# Antibody Fv mutations against a DUF7660 domain-containing protein

Target, the DUF7660 domain-containing protein from Nonomuraea glycinis: MDLVTDTERIVTREDLANFVAALAAAADSPEVDEWENNNLPRFLDGLSGWLYGMRGYFVNQGLNEPEQPSWKLVGEMLAAATLYE

Starting Fv, numbered sequentially along each chain: VH: EVQLQESGPSLVKPSQTLSLTCSVTGDSIKKYLWSWIRKFPGNKLEYMGYIFPFGYTDYHPSLKSRISITRDTSKNQYYLQLNSVTTEDTATYYCASSPKGVWGAGTTVTVSS VL: DIVLTQSPATLSVTPGDSVSLSCRASQSVIDRLHWYQQKSHESPRLLIKYISTLESGIPSRFSGSGSGTDFTLSINSVETEDFGMYFCQQRRFGLHTFGGGTKLEIK

Backbone model:
Amino acid sequence: MDLVTDTERIVTREDLANFVAALAAAADSPEVDEWENNNLPRFLDGLSGWLYGMRGYFVNQGLNEPEQPSWKLVGEMLAAATLYE
Amino acid sequence: EVQLQESGPSLVKPSQTLSLTCSVTGDSIKKYLWSWIRKFPGNKLEYMGYIFPFGYTDYHPSLKSRISITRDTSKNQYYLQLNSVTTEDTATYYCASSPKGVWGAGTTVTVSS
Amino acid sequence: DIVLTQSPATLSVTPGDSVSLSCRASQSVIDRLHWYQQKSHESPRLLIKYISTLESGIPSRFSGSGSGTDFTLSINSVETEDFGMYFCQQRRFGLHTFGGGTKLEIK
């Protein structure tokens, strides 16, 4: 799967659910070897690290951090958790 | 097989900008983390920063005011700019990928009058 | 900033000796601790990832252990091609840091 392209398509909760199902399928395939965080403890640690540093993600884009996450933002943070350290 | 090769000047004068290119073959730079790392005289390694698949960058706090990492996905290249260099920036500069753990051969840059 | 302290700075040995290199972190890095070898005139080579996972193509005489803040690289029966610099790297807190290195040299 192309994580960047696939997160760009997320608008609804159902879109997010479909994205997460695809992520689960990738985790159960050879594609998982392209992830830095390819086990549950490391994935959750990566997600936590991304959330602590996420202000920088919005600053990089010239944006304000939203008060509430969109469905797309939830997909983006899960995608980032596969690689972020 | 991912391969990385650094290119750029070997000599830069103090106060100028150091500009380096990393050329990547074997996979797309849209994937993985792509880093710049330098080794000082005396064998000390410093992780300078990286560019992430979404284009997000993060930098060593000591360099944040003068470093920029960018990419050109059509050329499969990413770049280092380091502004206002001093003799303390003399080092061997490496580009590297993660999680693949692959490094370029390195390029030595001397900052001198 | 996480500081990684490697010791000793230099280790002089005869081929065939078994050795241990220490890396200590100023705070927990969980399992995000890696070891690199760098020989003269070469780029660093990843030896061990995530404390103890041997990278493909690395000889089984290399091993890693430890947890949290205290980590060890062990070389069982050093060979002549093993001389060089060894660095630990942590990759947990958004920006990665290296230890100061241990030089393994022939006695």

All structures and binding effects were computed, not measured.

## Trial 1: VH Pro99 to Asn

VH Pro99 to Asn, in CDR-H3, made little difference to predicted binding. Asparagine rested against target Glu36 as proline had, and its amide added no hydrogen bond. The starting design remained the running best.

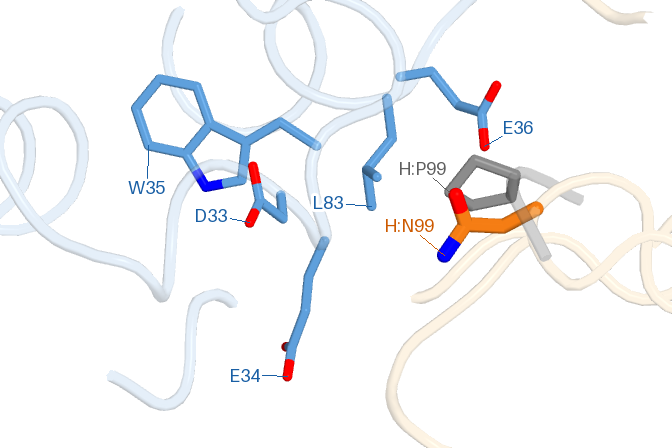
VH Pro99 to Asn, with the old side chain gray, the new one orange and target residues, including Glu34 and Glu36, blue. Throughout, dashed lines are the polar contacts of just the one model drawn; only those that persist from model to model count as bonds in the text.

## Trial 2: VH Thr57 to Ser

In silico, VH Thr57 to Ser left affinity about the same and was not kept. This CDR-H2 residue lost its side-chain hydrogen bond to target Asn60 but retained the backbone one, suggesting that the side-chain bond contributed little.

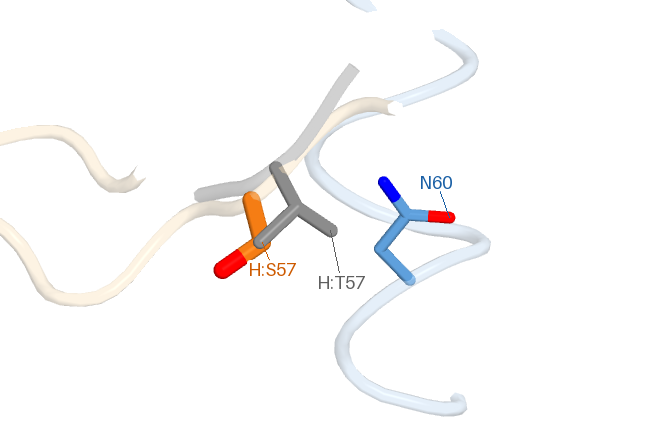
VH Thr57 to Ser beside target Asn60.

## Trial 3: VH Lys31 to Tyr, Tyr32 to Lys, Phe52 to Tyr; VL Asp31 to Glu

In this model, these mutations appeared to leave the Fv far worse at binding. VH Tyr31 traded a salt bridge with target Glu34 for contacts with target Asp2 and Val4, and VH Lys32 lost the packing on Glu34. VH Phe52 had lain against target Trp50, Ala80, Leu83 and Tyr84, whereas tyrosine kept only Tyr84. VL Glu31 lost the salt bridge to target Arg42. Both charge pairing and hydrophobic packing suffered, so no single cause stood out.

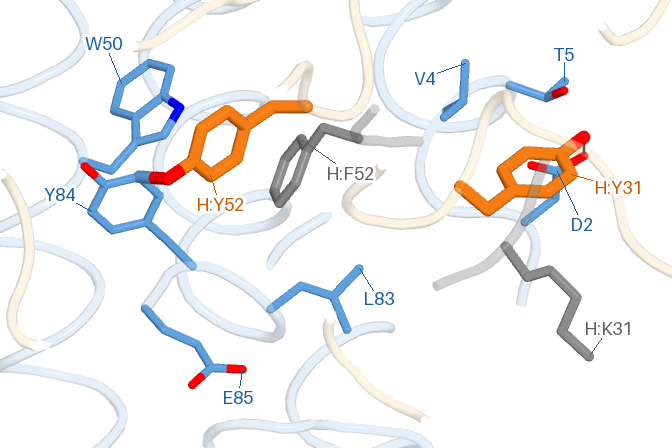
VH Phe52 to Tyr and Lys31 to Tyr, with target Asp2, Val4, Trp50 and Tyr84.

## Trial 4: VH Tyr56 to Val; VL Ile30 to Leu

By the model's reckoning, this variant bound about as well as the running best, which stayed in place. VH Val56 no longer reached target Gly56 or Asn60 but still met Trp50 and Tyr57, perhaps the more useful part of that patch. VL Leu30 sat against target Asp45 as isoleucine had.

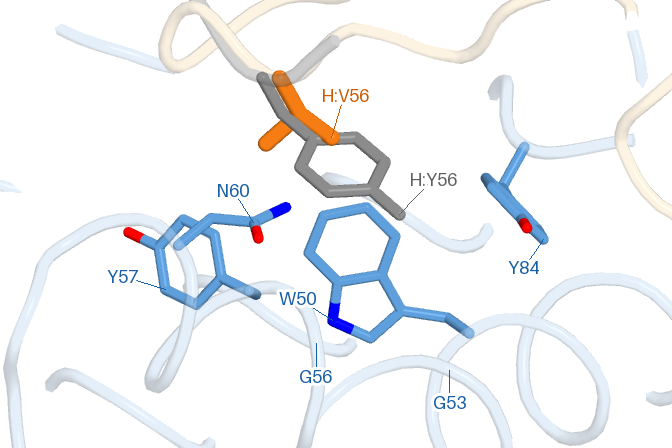
VH Tyr56 to Val among target Trp50, Gly56, Tyr57 and Asn60.

## Trial 5: VH Ile29 to Val, Lys31 to Arg, Lys100 to Tyr; VL Ile30 to Leu

Predicted result against the running best: about equivalent, not kept. VH Arg31 preserved the positive charge and the salt bridge to target Glu34, and VL Leu30 preserved the contact with target Asp45. VH positions 29 and 100 had no lasting target contact before or after.

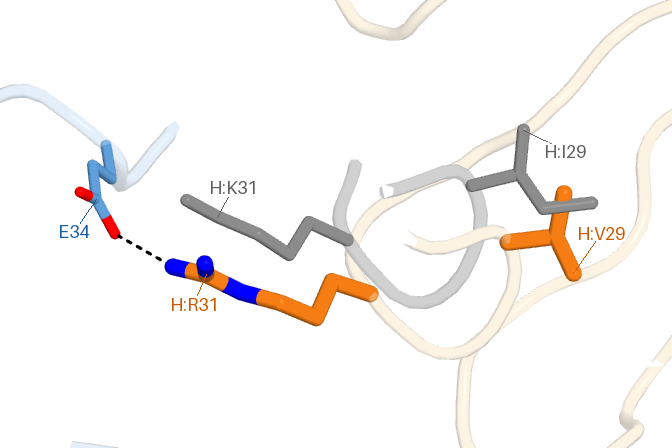
VH Lys31 to Arg and Ile29 to Val, with target Glu34.

## Trial 6: VH Pro53 to Leu; VL Arg32 to Pro, Tyr50 to Val, Gly94 to Asn

This set hurt predicted binding and shifted the pose. VL Arg32 had formed salt bridges with target Asp45 and Glu85 and hydrogen bonds with Asn37 and the Arg42 backbone, none of which proline could supply. VL Val50 lost the hydrogen bonds to target Glu36, and VL Asn94 lost the backbone bond to Glu85. VH Leu53 still touched target Leu83, so the VL losses seemed the likelier cause.

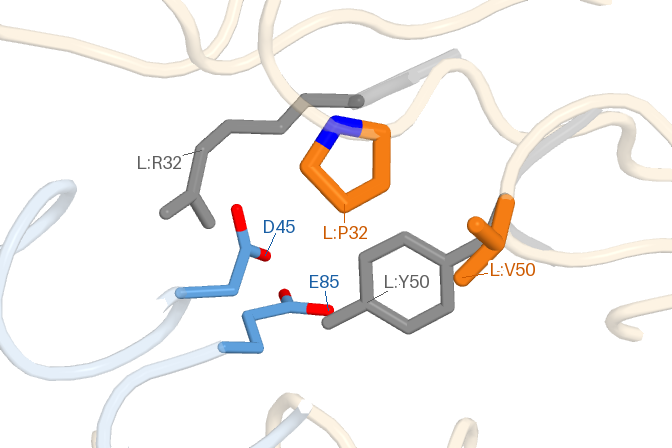
VL Arg32 to Pro and Tyr50 to Val near target Asp45 and Glu85, with the old binder laid onto the new pose.

## Trial 7: VH Phe54 to Thr, Pro99 to Arg; VL Gly94 to His, His96 to Asn

In silico, these mutations lowered affinity. VH Phe54 had covered target Val4, Ala79 and Ala80, but the smaller threonine reached only Val4. VL His94 lay on target Tyr84 and lost the backbone bond to Glu85, while VL position 96 stayed peripheral. New hydrogen bonds from VH Arg99 to the backbone of target Asp33 and Trp35 apparently did not compensate.

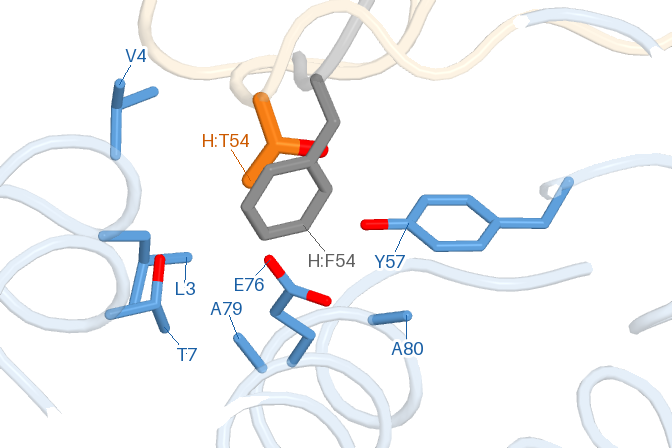
VH Phe54 to Thr near target Val4, Ala79 and Ala80.

## Trial 8: VH Leu33 to Tyr

In this model, VH Leu33 to Tyr appeared to improve binding, and it became the running best. Leucine at this CDR-H1 position had made no lasting target contact. Tyrosine packed against target Glu85 and hydrogen-bonded to it, and VL His96 gained a bond to that residue's backbone. The longer aromatic side chain probably filled unused space beside the target's C-terminal end.

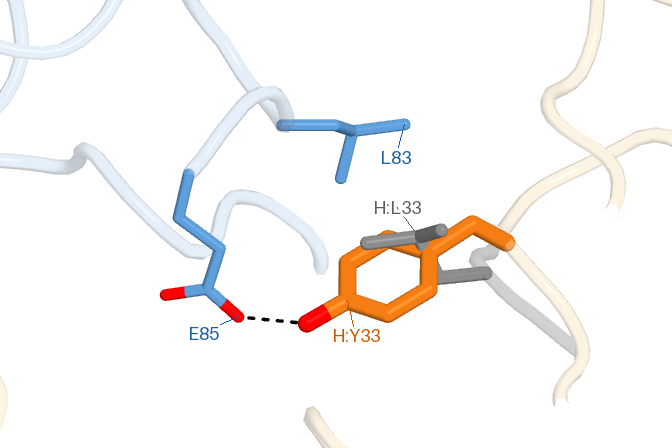
VH Leu33 to Tyr beside target Leu83 and Glu85.

## Trial 9: VH Tyr33 to Phe

By the model's reckoning, the VH Tyr33 to Phe variant was about as good a binder as the running best, so tyrosine stayed. Phenylalanine lost the hydrogen bond to target Glu85 but rested on both Tyr84 and Glu85. This suggested that the ring mattered more than the hydroxyl.

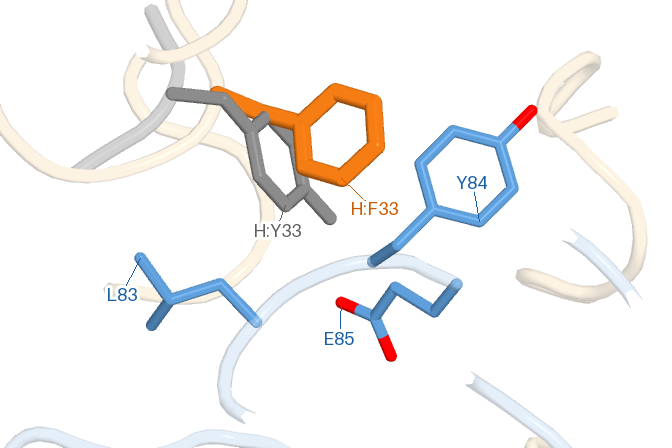
VH Tyr33 to Phe with target Leu83, Tyr84 and Glu85.

## Trial 10: VH Tyr32 to Arg, Pro53 to Ile, Pro99 to Phe; VL Phe93 to Tyr

Predicted result against the running best: better, with all four mutations carried forward. VH Arg32 replaced simple packing on target Glu34 with a salt bridge and a bond to its backbone, although VH Lys31 lost its own bridge there. VH Ile53 extended a contact with target Leu83 to Val4 and Ala80, a nonpolar surface suited to a branched hydrocarbon. VH position 99 moved from target Glu36 to Glu34, and VL Tyr93 kept its backbone bond to target Glu85. No mutation's share was isolated.

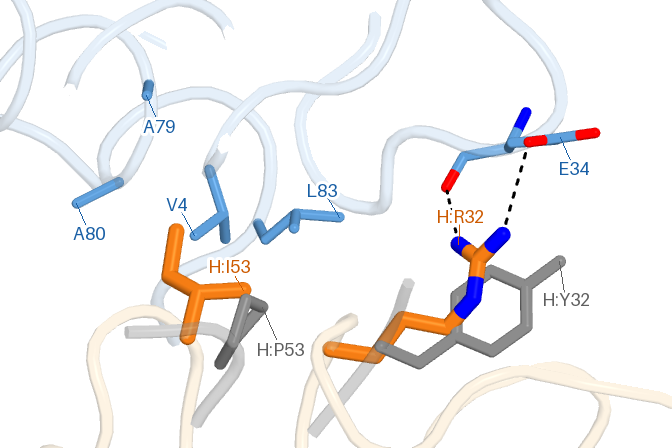
VH Pro53 to Ile and Tyr32 to Arg, with target Val4, Glu34, Ala80 and Leu83.

## Trial 11: VH Tyr33 to Met, Tyr50 to Asp; VL Asp31 to Trp, Tyr50 to Asn

This combination hurt predicted binding. VH Met33 kept contact with target Tyr84 but lost the bond to the Glu85 backbone, while VH position 50 remained marginal. VL Trp31 exchanged a salt bridge with target Arg42 for packing along Pro41, Arg42 and Asp45. The shorter VL Asn50 lost the hydrogen bonds to target Glu36 and Glu85. The added packing seemed a poor substitute for these polar contacts.

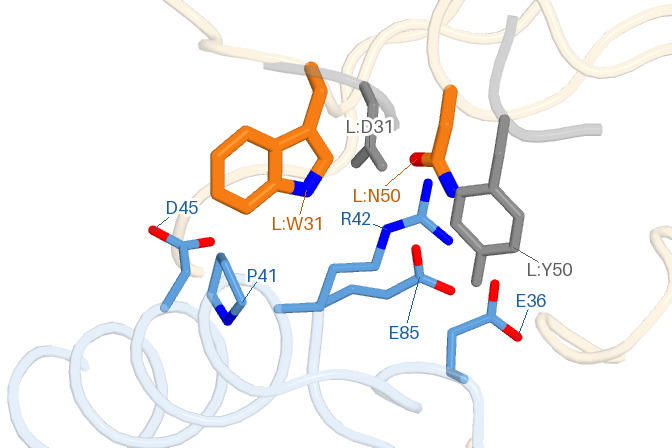
VL Tyr50 to Asn and Asp31 to Trp, with target Glu36, Pro41, Arg42 and Asp45.

## Trial 12: VH Phe54 to Lys, Tyr56 to Met

In silico, this CDR-H2 pair lowered affinity. VH Lys54 gained salt bridges to target Glu8 and Glu76 and a hydrogen bond to Thr7. VH Met56 retained target Tyr57 but lost Trp50, Gly56 and Asn60. The tolerated valine of trial 4 had kept Trp50, so that loss may have mattered, as may the cost of stripping water from lysine.

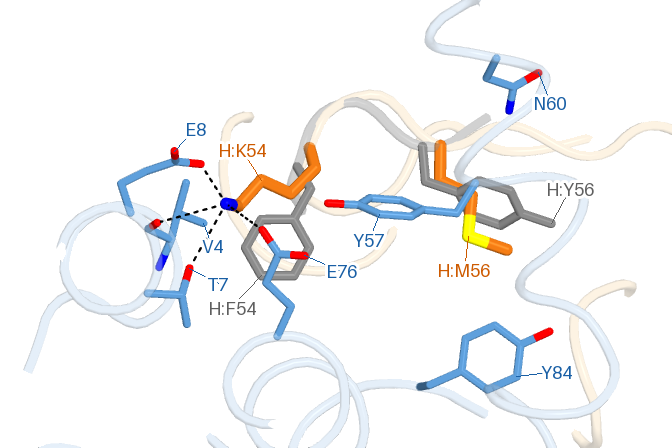
VH Phe54 to Lys and Tyr56 to Met, with target Thr7, Glu8, Tyr57 and Glu76.

## Trial 13: VH Lys30 to His, Phe52 to Val, Phe54 to Lys; VL Arg32 to Ile

In this model, these mutations appeared to make binding far worse, and the pose moved. VH Val52 lost all of phenylalanine's packing, and VL Ile32 reduced arginine's polar network to a simple contact with target Asp45. Those losses probably dominated. VH Lys54 again paired with target Glu76, and VH His30 gave up only a glancing contact with target Val4.

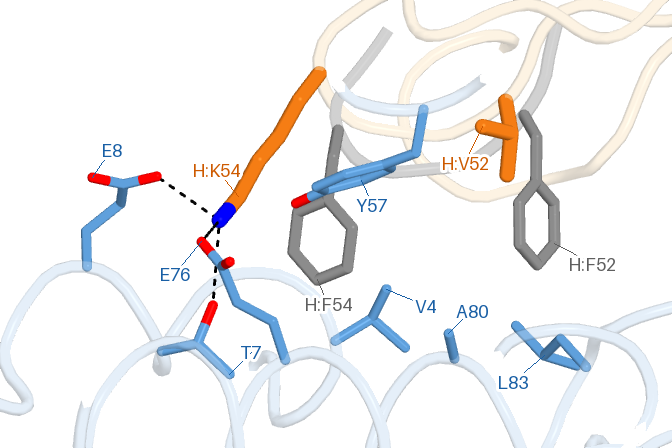
VH Phe54 to Lys and Phe52 to Val, with target Thr7, Glu76, Ala80 and Leu83.

## Trial 14: VH Tyr33 to Phe; VL Ile30 to Phe

By the model's reckoning, this variant was a stronger binder, and it became the running best. VL Ile30 had touched only target Asp45, whereas phenylalanine spread along the helix over Pro41, Arg42 and Asp45. VH Phe33 gave up a bond to the target Glu85 backbone and lay against Tyr84 and Glu85. The VH mutation alone had been neutral in trial 9, which pointed toward VL Phe30, though the background had since changed.

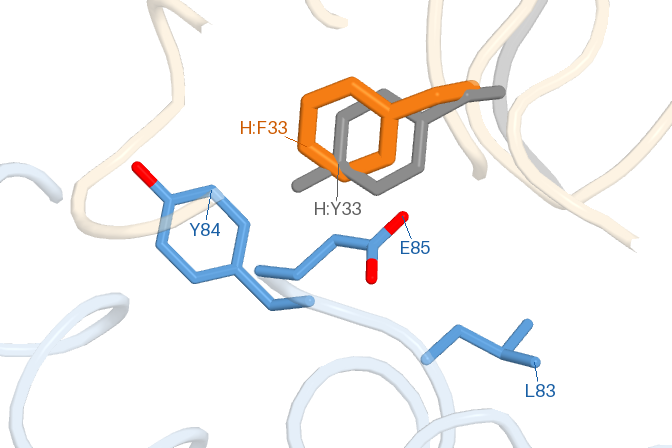
VH Tyr33 to Phe beside target Leu83, Tyr84 and Glu85.

## Trial 15: VH Phe52 to Met, Phe54 to Leu; VL Phe30 to Lys, Tyr50 to Gln

Predicted result against the running best: far worse. The variant could not be placed reliably on the target, so no new contacts could explain the result. Removing aromatic rings from both the CDR-H2 patch and the surface around target Arg42 plausibly cost too much packing.

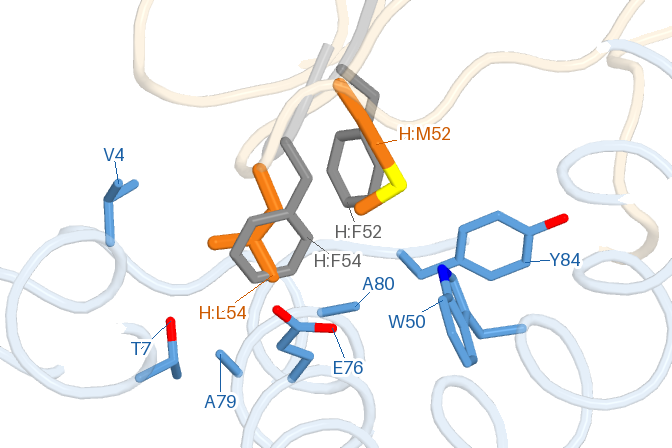
VH Phe54 to Leu and Phe52 to Met, with target Thr7, Trp50, Ala80 and Tyr84.

## Trial 16: VL Arg32 to Asn, Tyr50 to Val

This pair hurt predicted binding severely. VL Asn32 hydrogen-bonded to target Arg42 but, being short and neutral, lost the Asp45 salt bridge and the contacts with Asn37 and Glu85. VL Val50 lost the bonds to target Glu36 and only grazed Arg42. At least one of these VL positions therefore appeared critical.

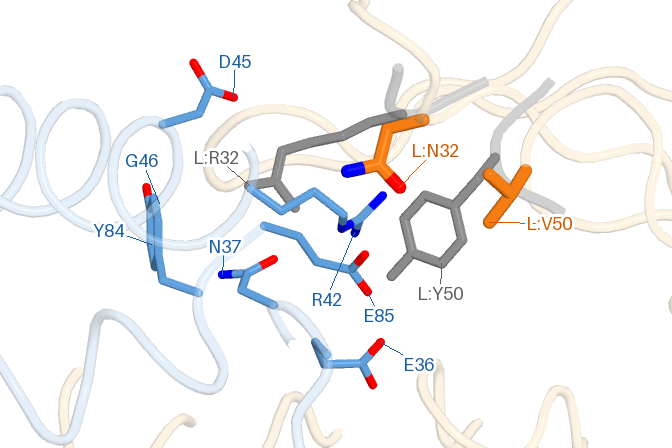
VL Arg32 to Asn and Tyr50 to Val, with target Glu36, Asn37, Arg42 and Asp45.

## Trial 17: VH Tyr50 to Phe, Phe52 to Tyr, Thr57 to Asp; VL Gly94 to Pro

In silico, these mutations lowered affinity. VH Tyr52 kept its packing and added bonds to the backbone of target Ala80 and Tyr84. VH Asp57 still bonded to target Asn60, and VH Phe50 lost only a faint contact. VL Pro94, which has no backbone NH, lost glycine's hydrogen bonds to target Tyr84 and Glu85. That was a plausible cause, though burying the new hydroxyl could also have contributed.

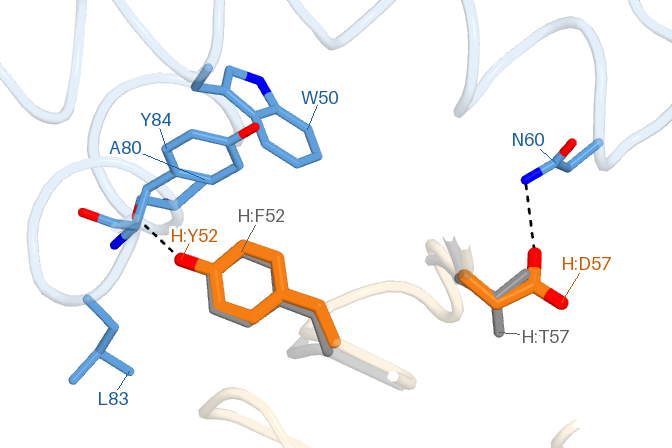
VH Phe52 to Tyr and Thr57 to Asp, with target Trp50, Asn60, Ala80 and Tyr84.

## Trial 18: VH Phe52 to Leu, Tyr56 to Thr, Phe99 to Tyr; VL Arg32 to Asp

In this model, these mutations appeared to leave the Fv far worse at binding. No trustworthy pose emerged, so the explanation was inferred from the old contacts. VL Asp32 put a negative charge where arginine had faced target Asp45 and Glu85, while VH positions 52 and 56 lost the rings that had met target Trp50.

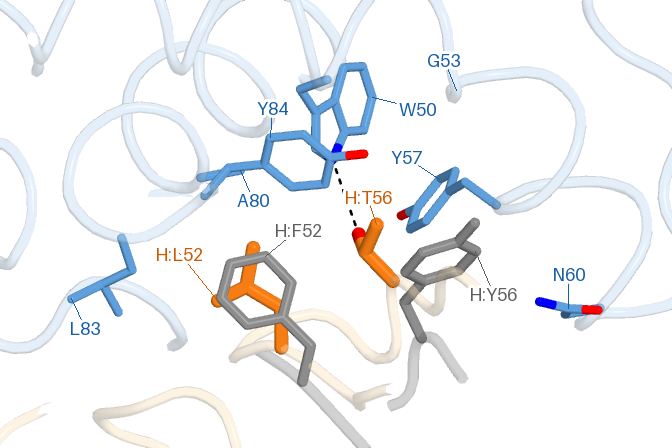
VH Phe52 to Leu and Tyr56 to Thr, with target Trp50, Tyr57, Leu83 and Tyr84.

## The final design

The overall best came from trial 14, with a confidently modelled interface and far better predicted binding than the start. It carried VH Tyr32 to Arg, Leu33 to Phe, Pro53 to Ile and Pro99 to Phe, plus VL Ile30 to Phe and Phe93 to Tyr.

Final sequence: VH: EVQLQESGPSLVKPSQTLSLTCSVTGDSIKKRFWSWIRKFPGNKLEYMGYIFIFGYTDYHPSLKSRISITRDTSKNQYYLQLNSVTTEDTATYYCASSFKGVWGAGTTVTVSS VL: DIVLTQSPATLSVTPGDSVSLSCRASQSVFDRLHWYQQKSHESPRLLIKYISTLESGIPSRFSGSGSGTDFTLSINSVETEDFGMYFCQQRRYGLHTFGGGTKLEIK

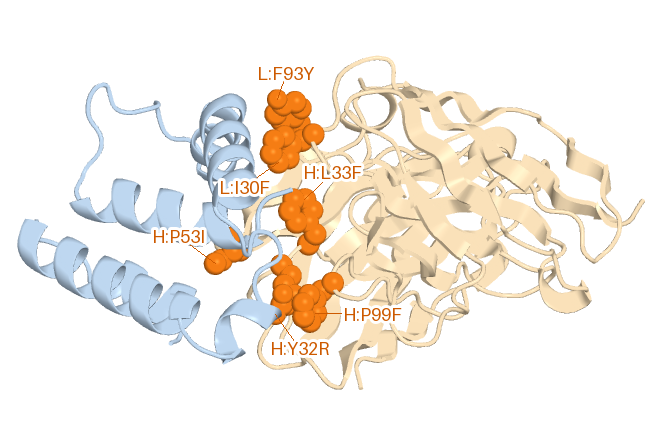
The final complex, with the target pale blue, the binder pale orange and side chains that differ from the start as orange spheres.

## What this target wanted from a binder

The predictions favored a hydrophobic CDR-H2, with VH Phe52 against target Trp50, Ala80, Leu83 and Tyr84, supported by VH Ile53 and Phe54. They also favored an aromatic ring at VH position 33 beside target Tyr84 and Glu85, and probably one at VL position 30 over target Pro41, Arg42 and Asp45.

Around the acidic residues, they favored positive charges and hydrogen-bond donors: VL Arg32 at target Asp45 and Glu85, VL Tyr50 at target Glu36, and basic side chains at VH positions 31 and 32 near target Glu34. Of the residues tried at VL position 94, only glycine kept the backbone bond to target Glu85.

Some substitutions were tolerated at VH positions 56, 57 and 99. Every variant that replaced VH Phe52 or Phe54, or VL Asp31, Arg32, Tyr50 or Gly94, was predicted to bind worse, although each carried other mutations too. The predictions thus favored leaving those residues alone, even where a replacement offered a new salt bridge or hydrogen bond.